The target was starvation-inducible DNA-binding protein (Dps), a ferritin-like protein that protects bacterial DNA under stress. The site was a largely acidic patch of helices and neighbouring loops, and the binder was a helical miniprotein of 87 residues.

Target sequence: MLDPSRAGDPGLAVTELSDSLNRLLADVFALYLKTKNFHWHMSGPHFRDYHLMLDEQSDQIFAITDDIAERVRKIGGTTLRSIGNIARLQRLRDNDEESVTPHAMLRELHADNLALVAAMLESHDLCDDHADVATASLLENWIDEAQRRAWFLAEAAK

Starting binder: VQKEIARYQRVLAKVRRQVAALLQSGREHGNEGSPQYQAERARLRGRLRRNRKYIEAFKAANPGNASAQRQLAALLRQIEEMLRQLQ

Here is the predicted structure of the unmutated complex.
């Protein structure tokens, strides 16, 4: 559990960490939906491989939503309550285009997973700055998972 | 007090290595204009500004401790130098 007396402001660590994790949670929900969107609309000569890969990636992405939200609650913060909260906080861009080619889908998801890694590294720095080792440990696993997703997407898009 | 100062020292030592690595990359590869370089520079500057605020607050909270005041002032000078290097 965080020591709120550190750095001279007991509530600052909880506020900053909760804000950081809530922005990640919004991005994770947004990425989940986009990955499912591209999974549903996948086509082409590599349909089976891409369709199955994106389904697996979407499951992995969704699986961490509860972990992020509950970590915010465990450290004493509050978390997202609605689709409106997600929409206001997400940094990843939606893709509502009527037609996206399979190659473009893979490249966009590749870029999004790398953006998520960068955001998670920022949150990890914040954890170090507040000595939140448990959140840092969770982020390290999620970073590795996102980098593996990016690796598969990059190879598939060659 | 000393445990907190030691923690700030460890964090800044880590950031110093990251700053040095970024600046070395710029010298060796000429990549200062790349999006990757710019993103890392922004991240390090943000982290330095955040720790400046923490250390300033901690220094203000311990005004009667002359040894802590000197050590914290030294850390603030290191932060300002790294921010200058990253301009």
């Amino acid at each position: 559990m965080l020591d709120p007396s550190r750095a001279g402001d007991p509530g600052l660590a909880v506020t900053e960490l909760s804000d950081s994790l809530n922005r990640l949670l919004a991005d994770v929900f947004a990425l989940y939906l986009k990955t499912k969107n591209f999974h549903w609309h996948m086509s082409g000569p590599h349909f089976r491989d891409y369709h199955l890969m994106l389904d697996e990636q979407s499951d992995q992405i969704f699986a961490i939503t509860d972990d992020i939200a509950e970590r915010v609650r465990k450290i004493g913060g509050t978390t997202l309550r609605s689709i409106g909260n997600i929409a206001r906080l997400q940094r990843l861009r939606d893709n509502d285009e009527e037609s996206v080619t399979p190659h473009a889908m893979l490249r966009e998801l590749h870029a999004d997973n790398l953006a998520l890694v960068a955001a998670m590294l920022e949150s990890h720095d914040l954890c170090d700055d507040h000595a939140d080792v448990a959140t840092a440990s969770l982020l390290e696993n999620w970073i590795d998972e996102a980098q593996r997703r990016a690796w598969f997407l990059a190879e598939a898009a060659k | 007090v000393q445990k907190e100062i030691a923690r700030y020292q460890r964090v800044l030592a880590k950031v110093r290595r990251q700053v040095a690595a970024l600046l070395q990359s710029g010298r060796e590869h000429g990549n200062e204009g790349s999006p990757q370089y710019q993103a890392e520079r922004a991240r390090l500057r943000g982290r330095l500004r955040r720790n400046r605020k923490y250390i300033e607050a901690f220094k203000a909270a311990n005004p009667g401790n002359a040894s802590a005041q000197r050590q914290l002032a030294a850390l603030l000078r290191q932060i300002e130098e790294m921010l200058r290097q990253l301009q």

Structures and outcomes alike were computed rather than measured, with each effect judged by comparing predicted interfaces. Every mutation was made in the binder, and "the template" means the best design at that point.

## Trial 1: E4D/E40D/A61K

E4, in the binder's first helix, lay against target R6 in a salt bridge, while E40 and A61 in the second helix had no stable partners. With E4D/E40D/A61K, the modelled binder held the target more firmly, and it became the template. D4 only grazed target A7, K61 grazed target G8, and D40 stayed free. Elsewhere, binder V11 settled against target D129 and binder R43 against target L121. That packing may have helped, but no single mutation could be credited.

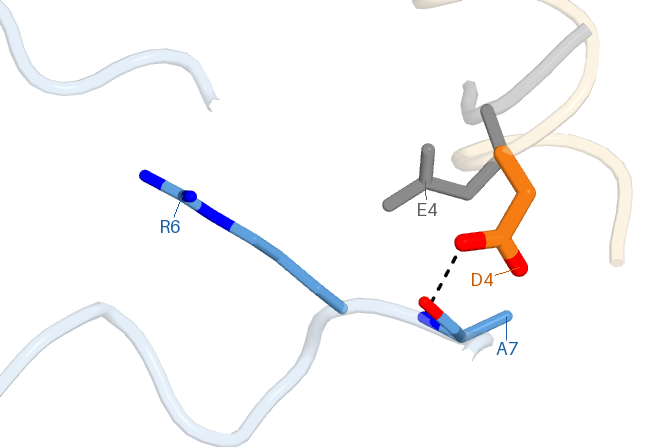
E4D near target R6 and A7, with the old side chain in gray, the new one in orange and target residues in blue. Throughout, dashed lines are the polar contacts of just the one model drawn; the text goes by what most predictions agree on, which may be fewer bonds.

## Trial 2: R50E

Binder R50 rested on target L126 and formed a salt bridge with D129. After R50E, the binder was predicted to bind far more loosely. It could no longer be placed reliably on the target, probably because a negative charge now faced the aspartate that arginine had attracted.

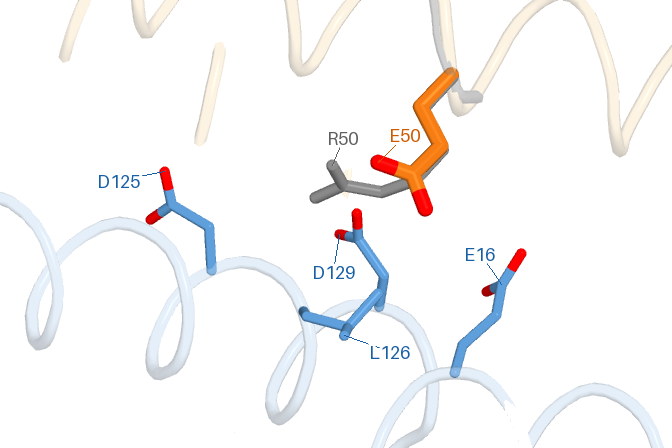
R50E overlaid on the earlier pose, with target E16, D125, L126 and D129.

## Trial 3: K14H/Y54E/F58D

Binder K14 paired with target D128, and F58 had no lasting contact. In the starting design, binder Y54 had packed against target L12, E16 and H130, hydrogen bonding to E16 and H130. After K14H/Y54E/F58D, the binder showed a large loss in predicted affinity relative to the template. No dependable pose emerged. Losing aromatic rings and adding acids near an acidic surface were both plausible causes.

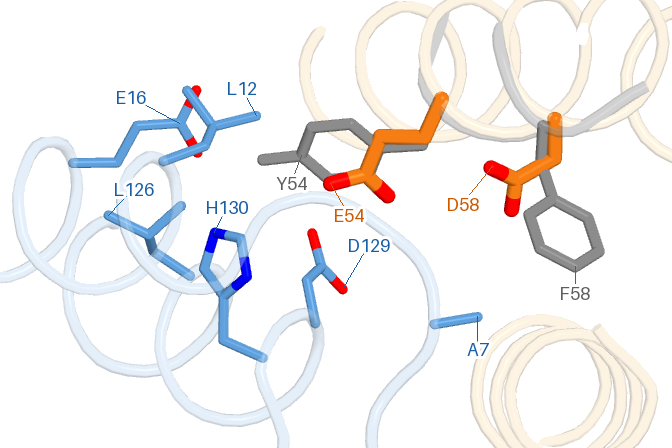
Y54E and F58D overlaid on the earlier pose, near target L12, E16 and H130.

## Trial 4: K14I/R50A/K61A

Binder K14 and R50 formed salt bridges with target D128 and D129 respectively, and K61 brushed target G8. Introducing K14I/R50A/K61A gave a steep decline in computed binding. The binding mode became uncertain, perhaps because every mutation removed a positive charge that had complemented the site.

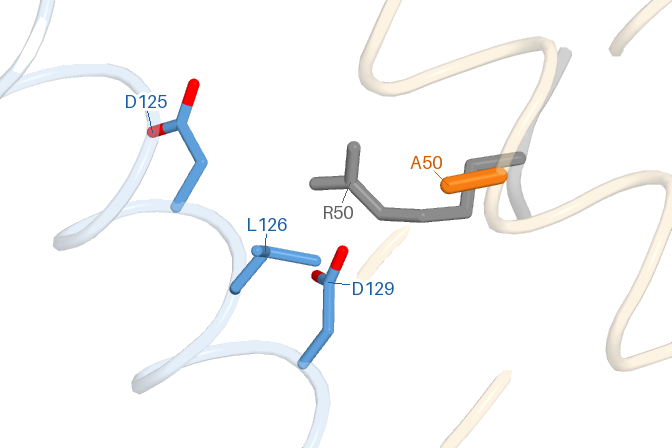
R50A beside target D125, L126 and D129.

## Trial 5: R49E

R49, in the binder's second helix, made no consistent contact with the target. The prediction placed R49E far above the template, and the mutation was carried forward.

E49 had no steady partner either, but the pose shifted. Binder R7 gained a hydrogen bond to the backbone of target D128 and packed against A131, while binder V11 moved from target D129 to D128. Binder K14 lost its salt bridge to target D128, and R43 left target L121. A glutamate among the helix's many arginines may have favored this arrangement indirectly, though the contacts did not show how.

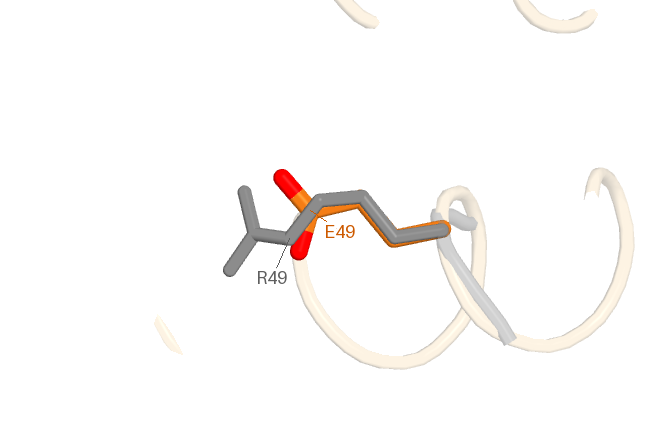
R49E with the old binder overlaid on the new pose and no target residue near enough to draw.

## Trial 6: R47E/R50Y/N51Y

In the new template, binder R47 formed salt bridges with target D125 and D129, binder R50 did so with target E16 and D129, and binder N51 hydrogen bonded to D129. With R47E/R50Y/N51Y, the modelled binder held the target far less firmly. No convincing complex formed. Reversing a charge and adding bulky rings probably dismantled the polar network around D129.

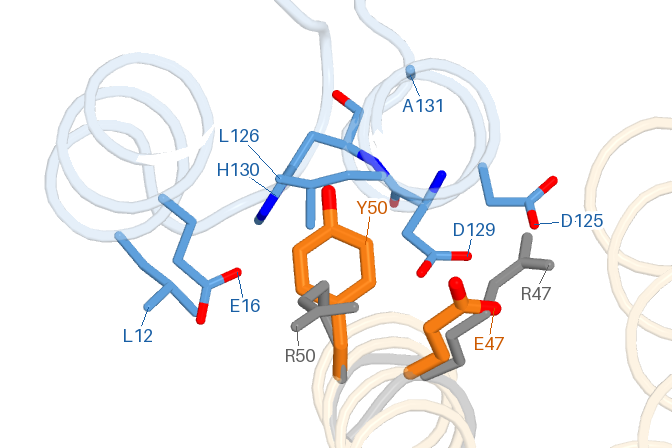
R50Y and R47E overlaid on the earlier pose, near target E16, D125 and D129.

## Trial 7: K14N/Q18W/R50K

Binder K14 and Q18 held target D125 through a salt bridge and a hydrogen bond respectively. Besides its charge pairing, binder R50 lay against target L126, D129 and H130. After K14N/Q18W/R50K, the binder was expected to bind much more loosely, and its position was unresolved. Keeping a positive charge at position 50 was not enough here, although changing the partners of D125 could also have explained the result.

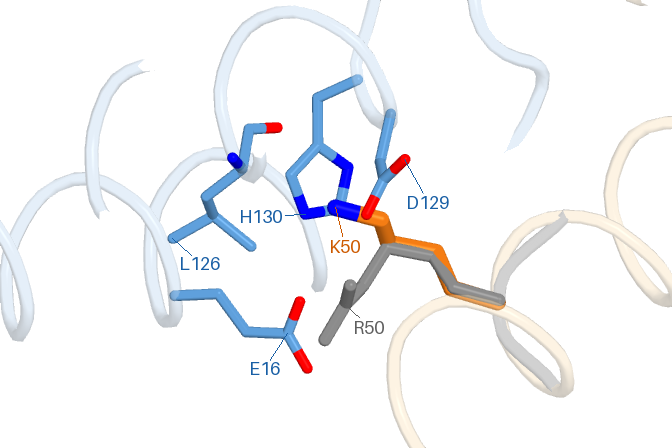
R50K overlaid on the earlier pose, with target E16, L126, D129 and H130.

## Trial 8: R43Y/R47N/N51K

Binder R43 paired with target E122, R47 with target D125 and D129, and N51 hydrogen bonded to D129. After R43Y/R47N/N51K, the binder showed a large drop in predicted affinity against the template. Y43 packed against E122 and hydrogen bonded to D125, and K51 formed a salt bridge with D129, but N47 scarcely reached either aspartate. Binder Q18 lost its bond to D125, and R50 its salt bridge to target E16. The new contacts apparently could not replace those made by the long, charged arginines.

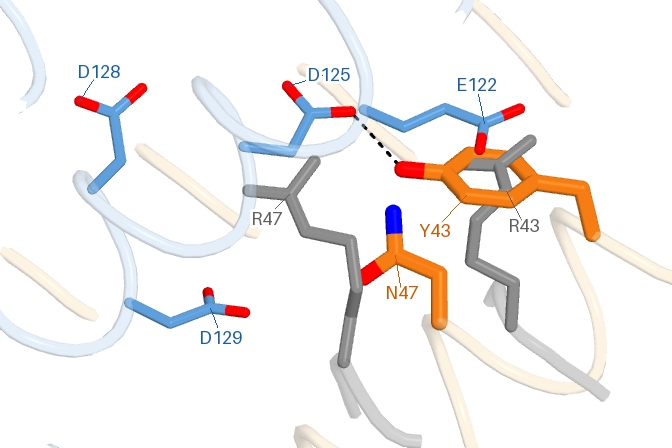
R47N and R43Y beside target E122, D125, D128 and D129.

## Trial 9: R50H

Binder R50 spanned target E16 and D129 while resting on L126 and H130. Introducing R50H gave a sharp decline in predicted binding, with no trustworthy pose. Histidine is shorter than arginine and mostly neutral, so it probably could not link those acids.

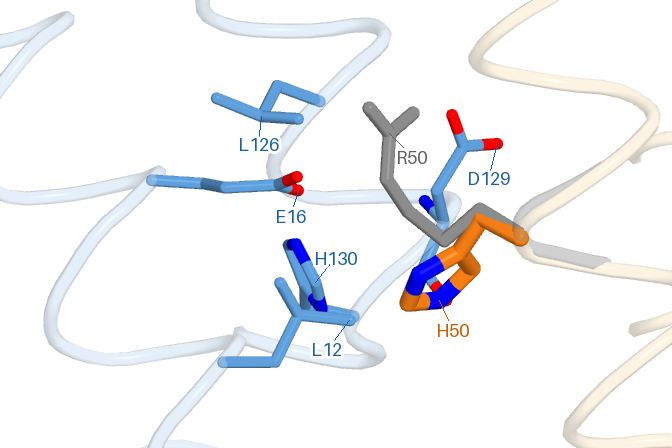
R50H overlaid on the earlier pose, near target E16, L126, D129 and H130.

## Trial 10: N51K

Binder N51 donated a hydrogen bond to target D129. Modelling placed N51K far below the template and left the docking uncertain. Lysine had reached D129 in trial 8, where position 47 was asparagine. With binder R47 and R50 both present, another long cation may have been crowded or repelled.

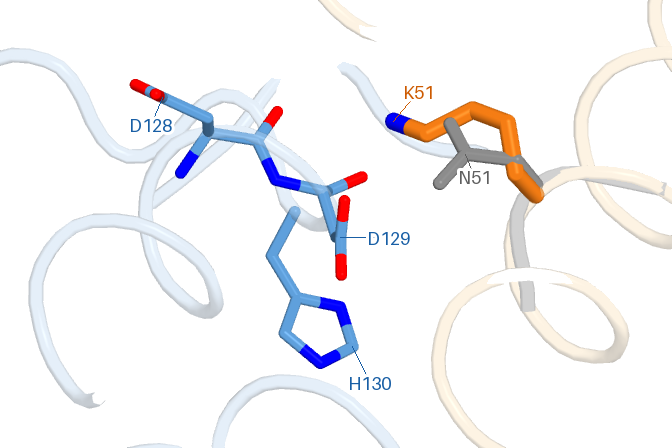
N51K overlaid on the earlier pose, with target D128, D129 and H130.

## Trial 11: R7H/D40A/Y54R

Binder R7 touched target A131 and the D128 backbone, and binder D40 sat near the like charge of target E122. Binder Y54 lay against target A7, D129 and H130, hydrogen bonding to H130. With R7H/D40A/Y54R, the binder held the target much less firmly in the prediction.

The pose moved, and both H7 and R54 bonded to the D129 backbone. Binder K14 and Q18 let go of target D125. Any relief from removing the acid at position 40 seemed to be outweighed by the other changes.

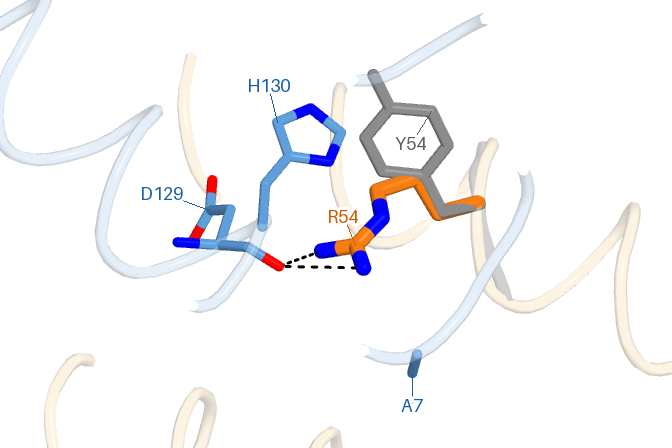
Y54R with the old binder overlaid on the new pose, beside target A7, D129 and H130.

## Trial 12: R43Y/R47N/Y54F

Binder R43 and R47 engaged target E122, D125 and D129, while binder Y54 hydrogen bonded to target H130. After R43Y/R47N/Y54F, the binder was predicted to bind far more loosely, and it found no reliable placement. The same arginine replacements had featured in trial 8, so the loss could not be pinned on the missing tyrosine hydroxyl.

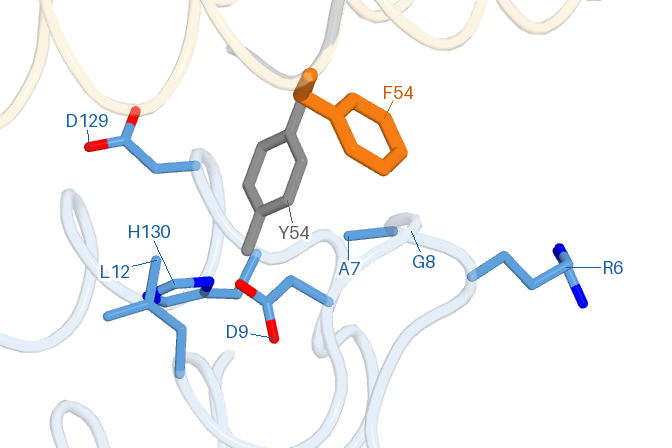
Y54F overlaid on the earlier pose, near target A7, L12, D129 and H130.

## Trial 13: Q18H

Q18, in the binder's first helix, hydrogen bonded to target D125. After Q18H, the binder showed a large loss in computed affinity relative to the template. H18 only brushed D125, and binder D40 was no longer close to target E122. The rigid ring probably could not position a hydrogen bond donor as the flexible glutamine had.

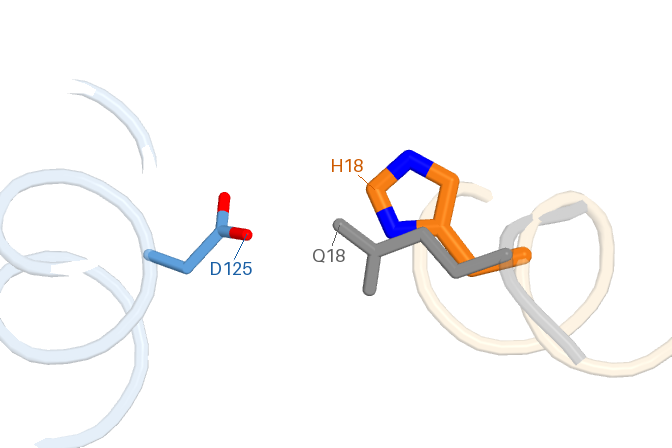
Q18H beside target D125.

## Trial 14: Y54R

The ring of binder Y54 sat against target A7, D129 and H130. Introducing Y54R alone gave a steep decline in modelled binding. R54 formed salt bridges with target E16 and D129, but the pose shifted, and binder R7 and V11 lost their hold around target D128. The likely lesson was that the tyrosine's fit mattered more here than extra charge pairing.

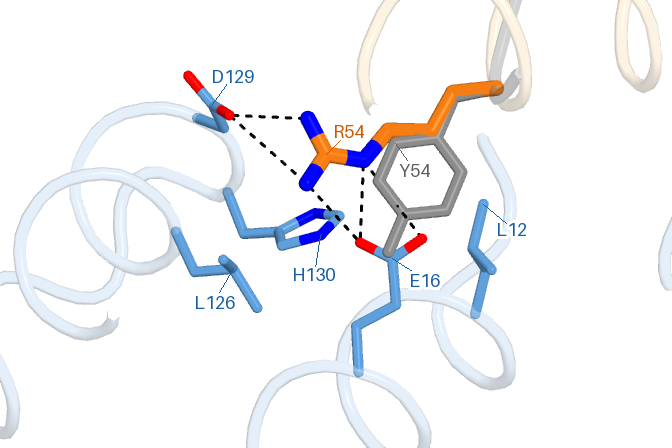
Y54R with the old binder overlaid on the new pose, near target E16, D129 and H130.

## Trial 15: R47H

Binder R47 formed salt bridges with target D125 and D129 and bonded to the D125 backbone. The calculation put R47H far below the template. H47 kept the backbone bond and hydrogen bonded to D129, but the salt bridges were gone. In the shifted pose, binder R7 also left target D128 and A131. Hydrogen bonding alone seemed a poor substitute for arginine's charge and reach.

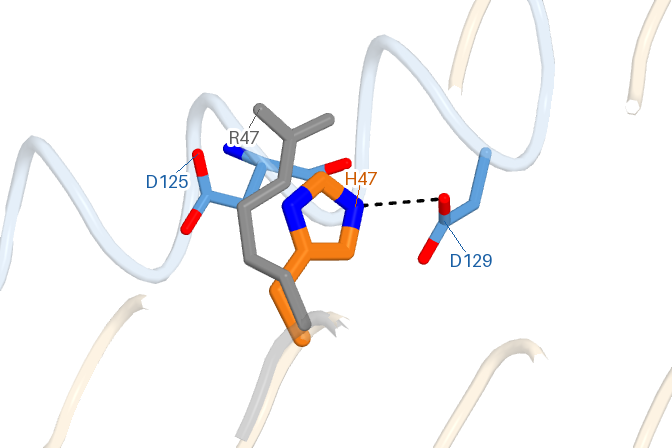
R47H with the old binder overlaid on the new pose, beside target D125 and D129.

## Trial 16: S25T/R47H/K53A

Binder S25 had no regular partner, R47 held target D125 and D129, and K53 paired with target D9. With S25T/R47H/K53A, the modelled binder held the target far less firmly. The pose shifted, T25 stayed free, H47 behaved as before, and A53 touched target P4 in place of the salt bridge. R47H alone had already caused a large drop, so the effects of its companions remained unclear.

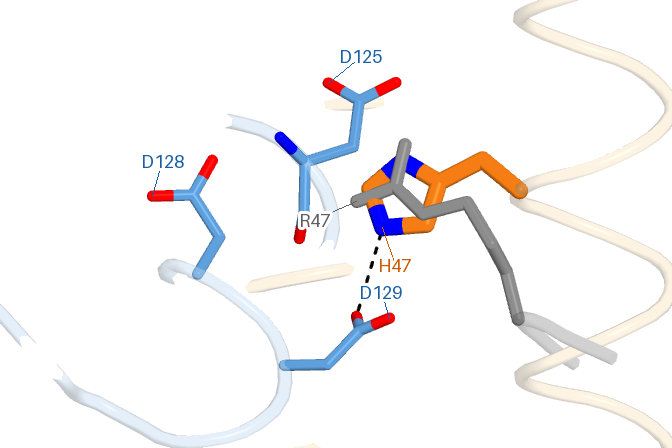
R47H beside target D125, D128 and D129.

## Trial 17: R50N

Binder R50 paired with target E16 and D129 and packed against L126 and H130. After R50N, the binder was expected to bind much more loosely. N50 managed only a hydrogen bond to E16, and binder R7 slipped off target A131. A short, neutral amide apparently supplied neither the charge nor the packing of arginine.

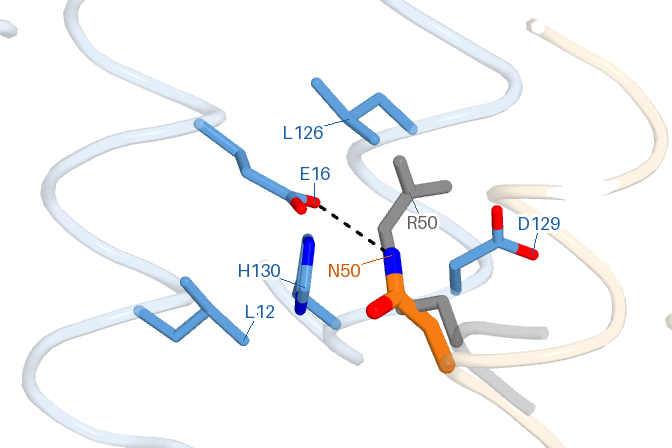
R50N beside target L12, E16, L126, D129 and H130.

## What the predictions favored

The best design came from trial 5 and carried E4D/E40D/R49E/A61K. Its predicted binding was far better than that of the starting binder, and its interface was modelled with confidence.

Final binder: VQKDIARYQRVLAKVRRQVAALLQSGREHGNEGSPQYQADRARLRGRLERNRKYIEAFKAKNPGNASAQRQLAALLRQIEEMLRQLQ

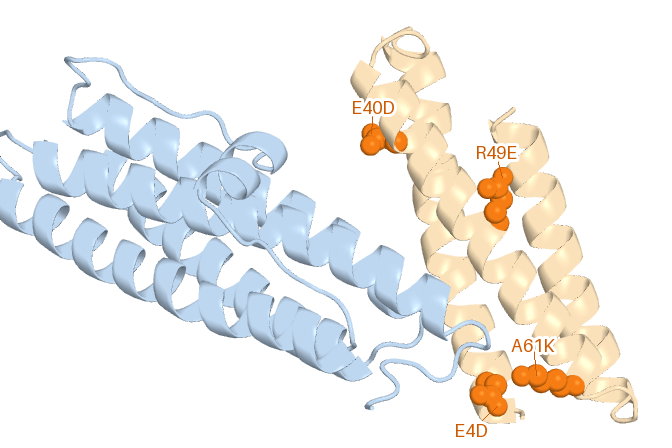
The whole final complex, with the target in pale blue, the binder in pale orange and side chains that differ from the start as orange spheres.

The predictions favored long, positive side chains along the binder's second helix, matched to the target's acids. Binder R47 on target D125 and D129, and binder R50 between target E16 and D129, had the clearest support from single mutations. Binder R43 and K53 extended that pairing to target E122 and D9, although neither was tested alone.

Around them, the preferred binder residues were a small neutral donor, N51, at target D129 and an aromatic, Y54, against target A7 and H130. On the first helix, Q18 and K14 held target D125, while R7 and V11 sat against target D128. Glutamate was favored over arginine at binder position 49, despite having no steady target contact.

The changes to avoid were shortening, neutralizing or reversing the charge of the central arginines, and replacing Q18 with histidine. Adding positive charge at binder position 51 or 54 was also disfavored, which suggested that even this acidic site rewarded a cation only where its shape and reach fitted.